User: The target is a DUF493 domain-containing protein from Helicobacter: MENKNEIQYPCSWHYRIIGNSKNELIEAAFEIIEKEFIHTLGKESSGGKYHSINLEIDVETKEERDKIFADLQKDSRIKFVL

The starting binder is a nanobody, numbered sequentially like the target: QVQLQESGGGLVQPGGSLRLSCAASGFISDIKEENWVRQAPEKGLEWVSAIDAKTGEKYYKDSVKGRFTVSRDNAKNTLYLQMNSLKPEDAAQYYCAKYAKEDGRIKAYRGQGTQVTVSS

Here is the predicted structure of the unmutated complex.
Amino acid sequence: MENKNEIQYPCSWHYRIIGNSKNELIEAAFEIIEKEFIHTLGKESSGGKYHSINLEIDVETKEERDKIFADLQKDSRIKFVL
Amino acid sequence: QVQLQESGGGLVQPGGSLRLSCAASGFISDIKEENWVRQAPEKGLEWVSAIDAKTGEKYYKDSVKGRFTVSRDNAKNTLYLQMNSLKPEDAAQYYCAKYAKEDGRIKAYRGQGTQVTVSS
């Protein structure tokens, strides 16, 4: 029986990482993500204090998707992961 | 099949300068960003700099900021990295890497690299 809203893998997954420095966010992403990904500038939050970088990654499994999320959350250069 | 070719590496003294080039053999549609990465002996691949293909926004690893400048010449389809005030820790094989979305998947293009050696 197929679950409603089941995600089929592999798929393209998106994360948004937020922090004080665009450069640190990109550097952190390259250190954490062990495969190719696309990084693009996101919109600044109000006041310009926070910057966001959109990450697009082809993930093979839910386990990979969730591990990347967790690893991004652990890095002190990344304040929020969405 | 598009190929990337890095050039401009060499041997320099600390404090010296080099300009790296990355020429593409053809057009790559839907390029999102273009990166310089490097690898020193017995180390992993390290991100150095990037330029956003759409906006031209430039990004630098903290340790090279102010010393390195990434740029692009669209007419020559060539990505550059100007490296000034070179330090021994900058010695590495340098690669350009370009990423595109093709048929819903990420396609990566990378060249053979060019060697930068910094020695006194």

Every structure and outcome here is a computed prediction, not a laboratory measurement.

Round 1 changes the binder with Y99Q and K101R. Is predicted binding stronger or weaker?

Expert: Stronger. Y99 rests against target E36, whereas Q99 hydrogen-bonds to it. R101 gives up lysine's packing on target I38 but keeps the salt bridge to E56, adding another to D58 and a hydrogen bond to S12. The added polar pairing may explain the gain, though neither change is tested alone. This becomes the template, the design that further changes build on.

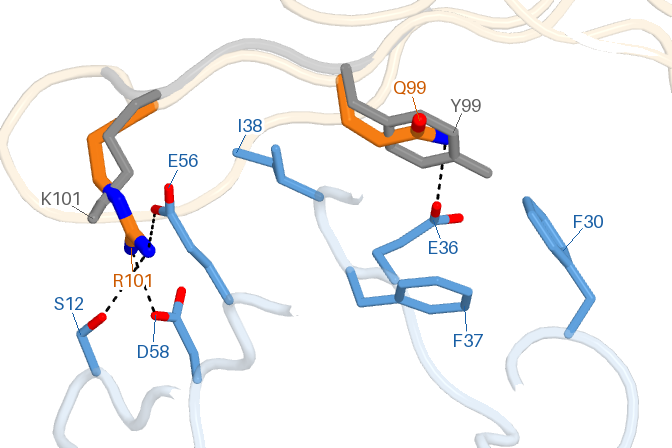
Y99Q and K101R near target S12, E36, E56 and D58, with old side chains gray, new ones orange and target residues blue. In every panel, a dashed line is a polar contact in that particular model; some don't hold up in repeat predictions, and the text doesn't count them.

User: Round 2 claim: R101N with I106N makes a better binder. Agree or disagree?

Expert: Disagree; predicted binding is far worse. In the template, R101 pairs with target E56 and D58, while I106 nestles against F37, I38, I57 and D58. The variant cannot be placed reliably, so lost charge and hydrophobic packing are only plausible causes.

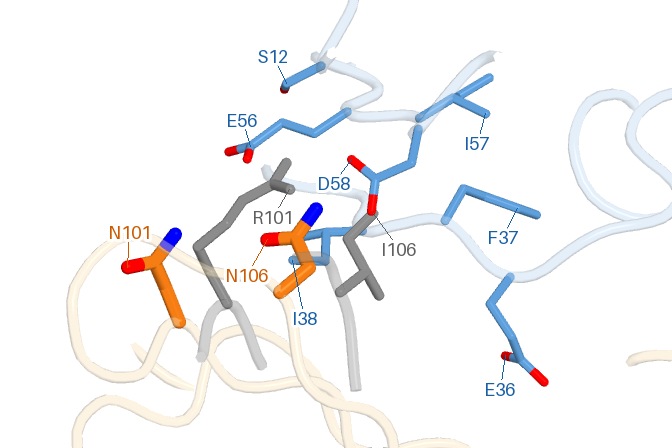
R101N and I106N laid onto the template's pose, near target F37, I38, E56 and D58.

User: What is the expected outcome of E33A and I106V in round 3?

Expert: Probably improved binding, making this the new template. A33 still touches target H39, without glutamate's hydrogen bond. The smaller V106 trades contact with target I57 for E36 and keeps its backbone hydrogen bond to D58. Binder D52 gains a hydrogen bond to target L41's backbone, while R101 loses its bridge to D58. Smaller side chains may let the surfaces settle together.

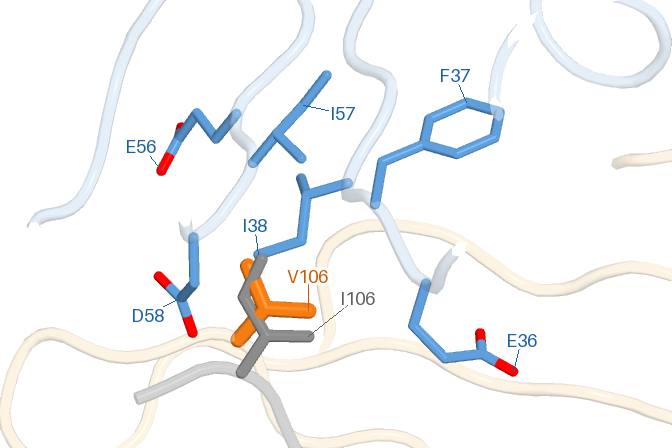
I106V among target E36, F37, I38, I57 and D58.

User: For round 4, evaluate the effect of I31V on affinity.

Expert: No discernible effect is predicted. Neither side chain makes lasting contact with the target. Binder R101 regains its bridge to target D58 without evident benefit, and the template stays.

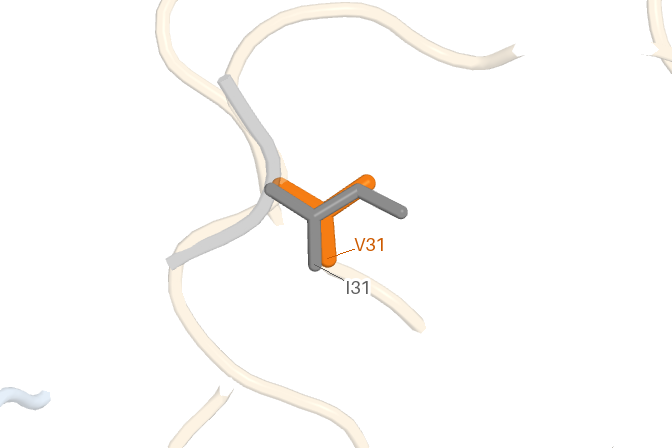
I31V, with no target residue close enough to draw.

User: Explain what V106K does to binding in round 5.

Expert: It severely impairs predicted binding, leaving no dependable model of the complex. V106 lies against target E36, F37, I38 and D58. Despite the nearby acids, a long, charged lysine probably suits this partly hydrophobic spot poorly.

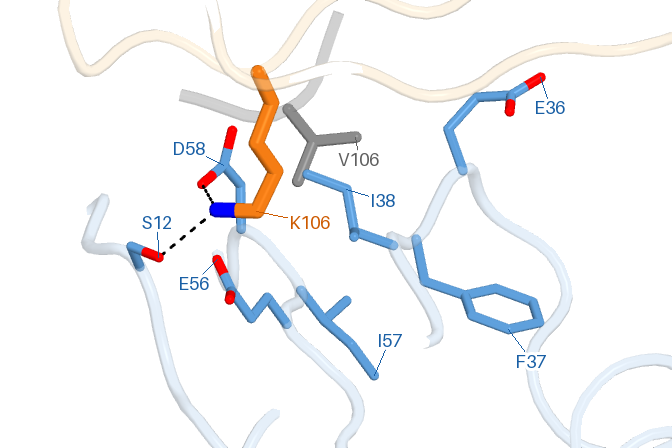
V106K near target E36, F37, I38 and D58.

User: Round 6 brings D52K and E57K. Stronger or weaker?

Expert: Much weaker, by prediction. Binder D52 hydrogen-bonds to target L41's backbone, and E57 forms a salt bridge with target K22. The variant's placement is uncertain, but reversing both charges plausibly disrupts these links and repels K22.

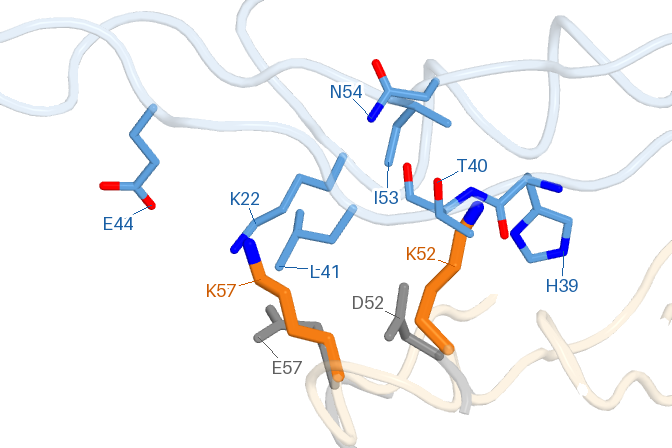
D52K and E57K laid onto the template's pose, near target K22, L41 and E44.

User: Round 7 claim: E57R with A100Y beats the template. Do you agree?

Expert: No; it is predicted to bind far worse. R57 finds a salt bridge with target E44 but puts positive charge beside K22, glutamate's former partner, which may be costly. Binder position 100 only grazes target I38 either way. The hydrogen bonds from binder D52 to target L41 and from Q99 to E36 also disappear.

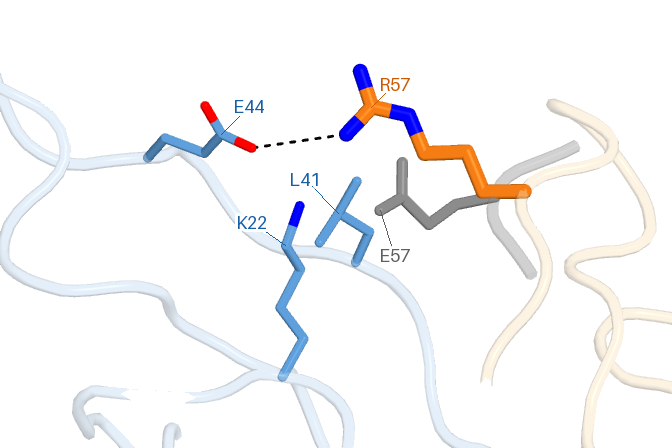
E57R near target K22, L41 and E44.

User: What should we expect from N35H in round 8?

Expert: Probably greatly diminished binding. Both side chains sit against target F30, but only asparagine hydrogen-bonds to H39. Binder V106 also loses contact with target F37. As a lone change, this suggests that the small amide fits here in a way a bulkier ring cannot.

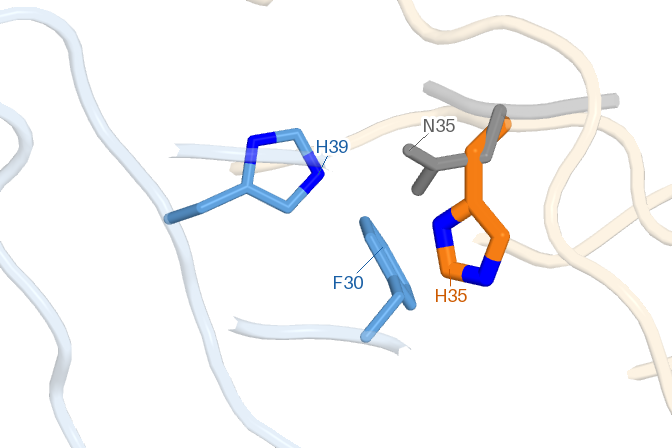
N35H beside target F30 and H39.

User: How do A33T and Q99E affect affinity in round 9?

Expert: Predicted affinity falls sharply. T33 keeps alanine's contact with target H39 and adds a hydrogen bond to its backbone. E99 also bonds to H39, but loses glutamine's hydrogen bond to E36 and contact with F37. Placing an acid near target E36 may cost more than the new bonds return.

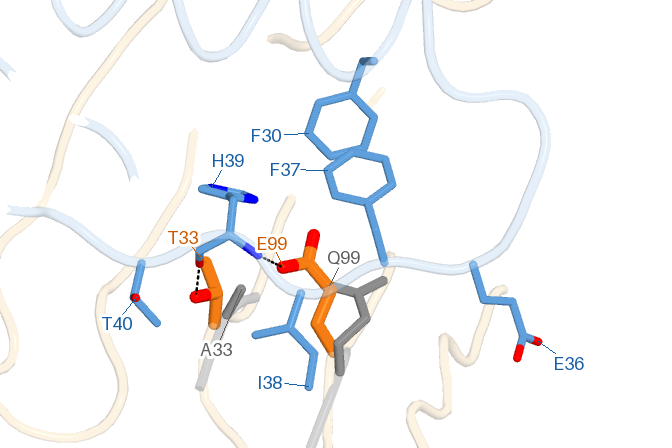
A33T and Q99E near target E36, F37, I38 and H39.

User: What does K58S do to binding in round 10?

Expert: It greatly impairs modelled binding. K58 merely brushes target N23, and S58 has no persistent contact. Elsewhere, binder Q99 loses its hydrogen bond to target E36 and Y59 gains contact with L41. These shifts do not readily explain so large a drop.

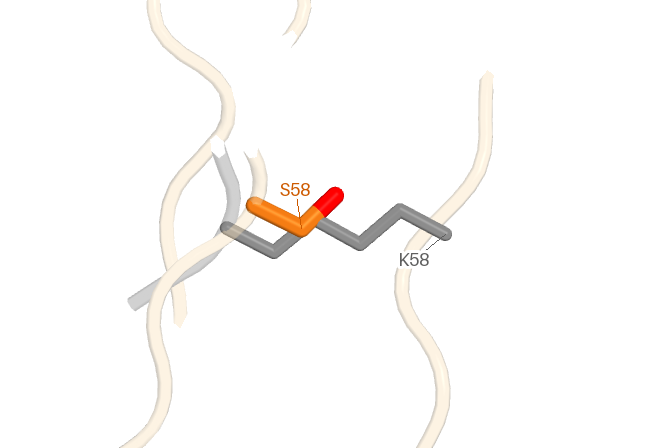
K58S, with no target residue near enough to show.

User: Round 11 pairs Y59W with R105K. Is binding stronger or weaker?

Expert: Weaker, in the prediction. W59 keeps tyrosine's contacts with target K22 and I26 and also reaches L41 and I53. Binder position 105 stays at the fringe, near target D58. The contacts give no clear cause, but broader packing is evidently no guarantee of improvement.

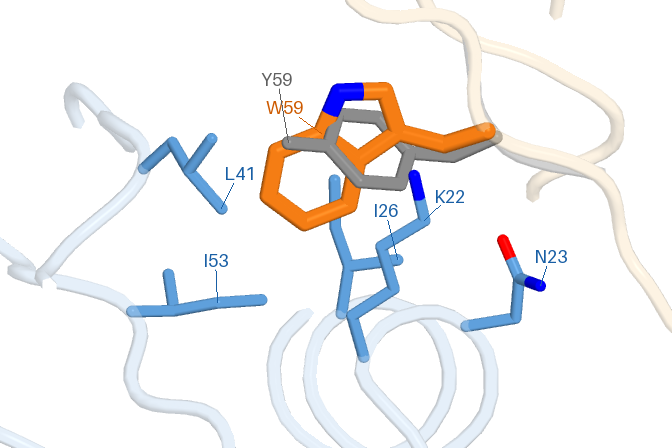
Y59W near target K22, I26, L41 and I53.

User: Round 12 claim: Q99N with R101N improves on the template. Agree or disagree?

Expert: Disagree; it is expected to bind worse. N99 still hydrogen-bonds to target E36 and adds a bond to F37's backbone, but loses glutamine's packing against F37 and I38. N101 replaces the salt bridge to target E56 with a hydrogen bond. Both reach and charge may matter.

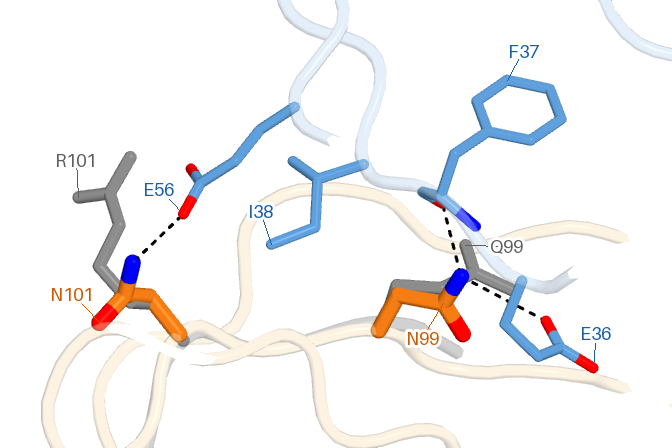
Q99N and R101N near target E36, F37, I38 and E56.

User: What is the expected outcome of G104N in round 13?

Expert: Probably unchanged binding. Glycine skims target S12 and D58, and asparagine skims only S12, so this edge position seems to contribute little. The template keeps G104.

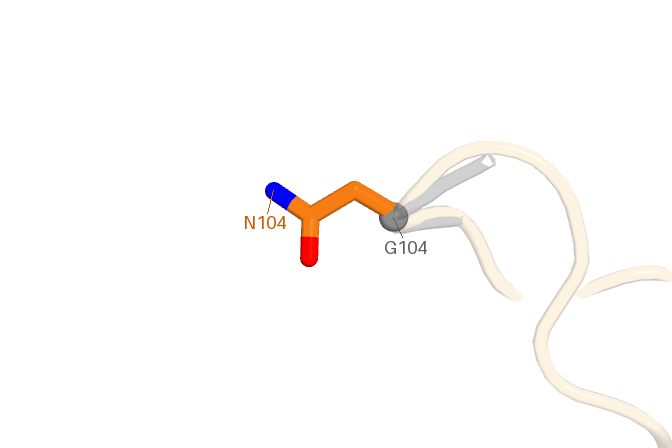
G104N, with no target residue within drawing range.

User: Evaluate the effect of E102D on affinity in round 14.

Expert: Predicted affinity increases, and this becomes the template. Neither acid holds a contact with the target, so the effect is probably indirect, perhaps through the shape of the CDR3 loop. Binder V37 now meets target F30, W47 meets N23, and Q99 gains a hydrogen bond to F37's backbone while losing the one to E36.

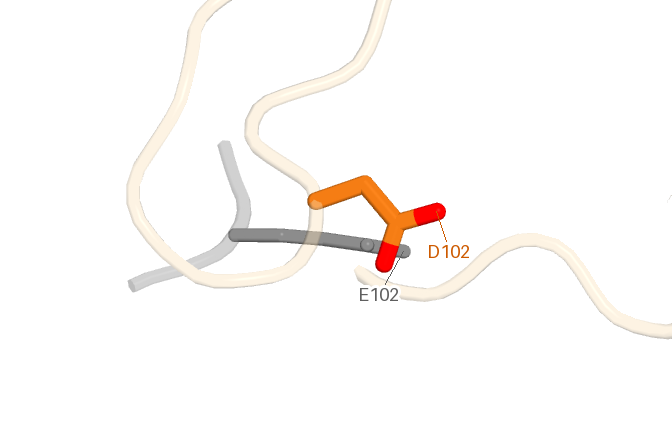
E102D, with no target residue close enough to appear.

User: Explain what Q99Y and V106I do in round 15.

Expert: They strongly impair predicted binding. I106 makes the same contacts as valine. Y99 lies against target F30, E36 and F37 but lacks the hydrogen bonds that Q99 now makes to F37 and H39. Binder A108 also loses its backbone bond to target E36. This points toward position 99, though the pairing prevents firm attribution.

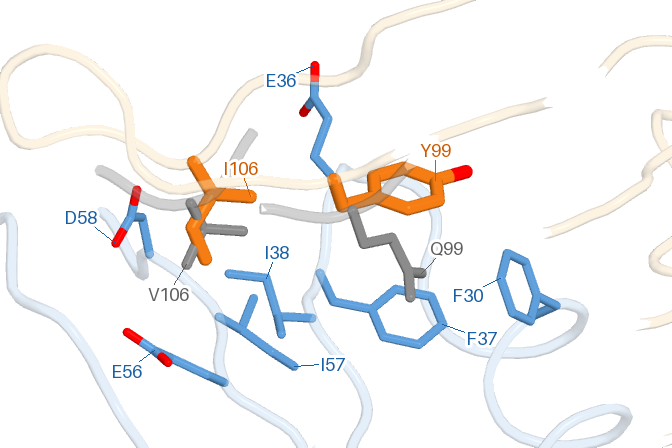
Q99Y and V106I near target F30, E36, F37, I38 and D58.

User: Round 16 tries Q99D and R105E. Stronger or weaker?

Expert: Far weaker, as modelled. D99 retains only contact with target I38, losing glutamine's hydrogen bonds. E105, like arginine, hardly reaches target D58. Binder A33 loses contact with target H39, as do N35 and V37 with F30. Extra negative charge may be unwelcome beside this acidic stretch of the target.

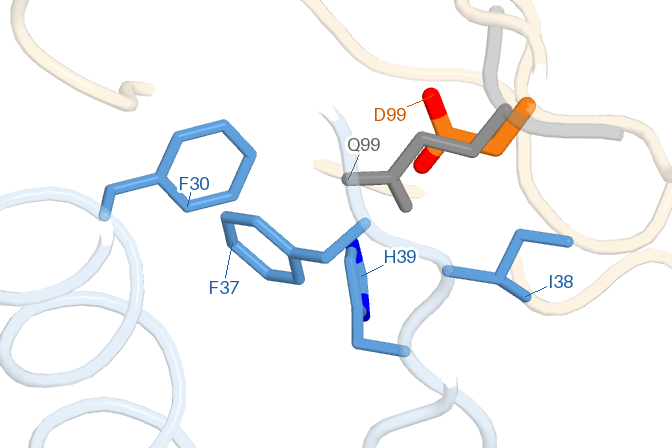
Q99D near target F30, F37, I38 and H39.

User: Which design is best overall?

Expert: The round 14 template, carrying E33A, Y99Q, K101R, E102D and I106V. It is predicted to bind far better than the start, with a confidently modelled interface.

Its sequence is: QVQLQESGGGLVQPGGSLRLSCAASGFISDIKAENWVRQAPEKGLEWVSAIDAKTGEKYYKDSVKGRFTVSRDNAKNTLYLQMNSLKPEDAAQYYCAKQARDDGRVKAYRGQGTQVTVSS

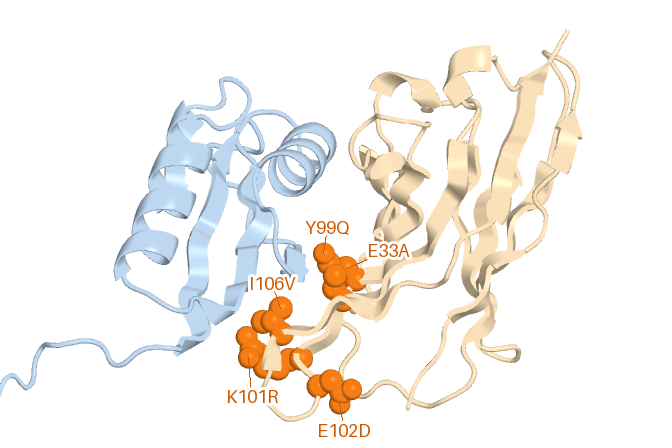
The whole final complex, with the target pale blue, the binder pale orange and side chains that differ from the start as orange spheres.

User: What does this target want from a binder?

Expert: Around target F37, I38 and H39, the predictions favor neutral amides of suitable length: asparagine at binder position 35 and glutamine at 99, each combining hydrogen bonding with packing. They also favor a compact hydrophobic residue at 106, its backbone bonded to target D58, and arginine at 101 facing E56 and D58.

Along the target's helix, binder W47 and Y59 supply aromatic packing around I26, while E57 pairs with target K22 and K61 with E27. Nearby, binder D52 bonds to target L41's backbone. Binder K58 and D102 are favored too, despite little or no direct contact.

The predictions argue against histidine at 35 and lysine at 106. With less certainty, because those changes come in pairs, they also disfavor positive charge at 52 and 57, acids or tyrosine at 99, and asparagine at 99, 101 or 106.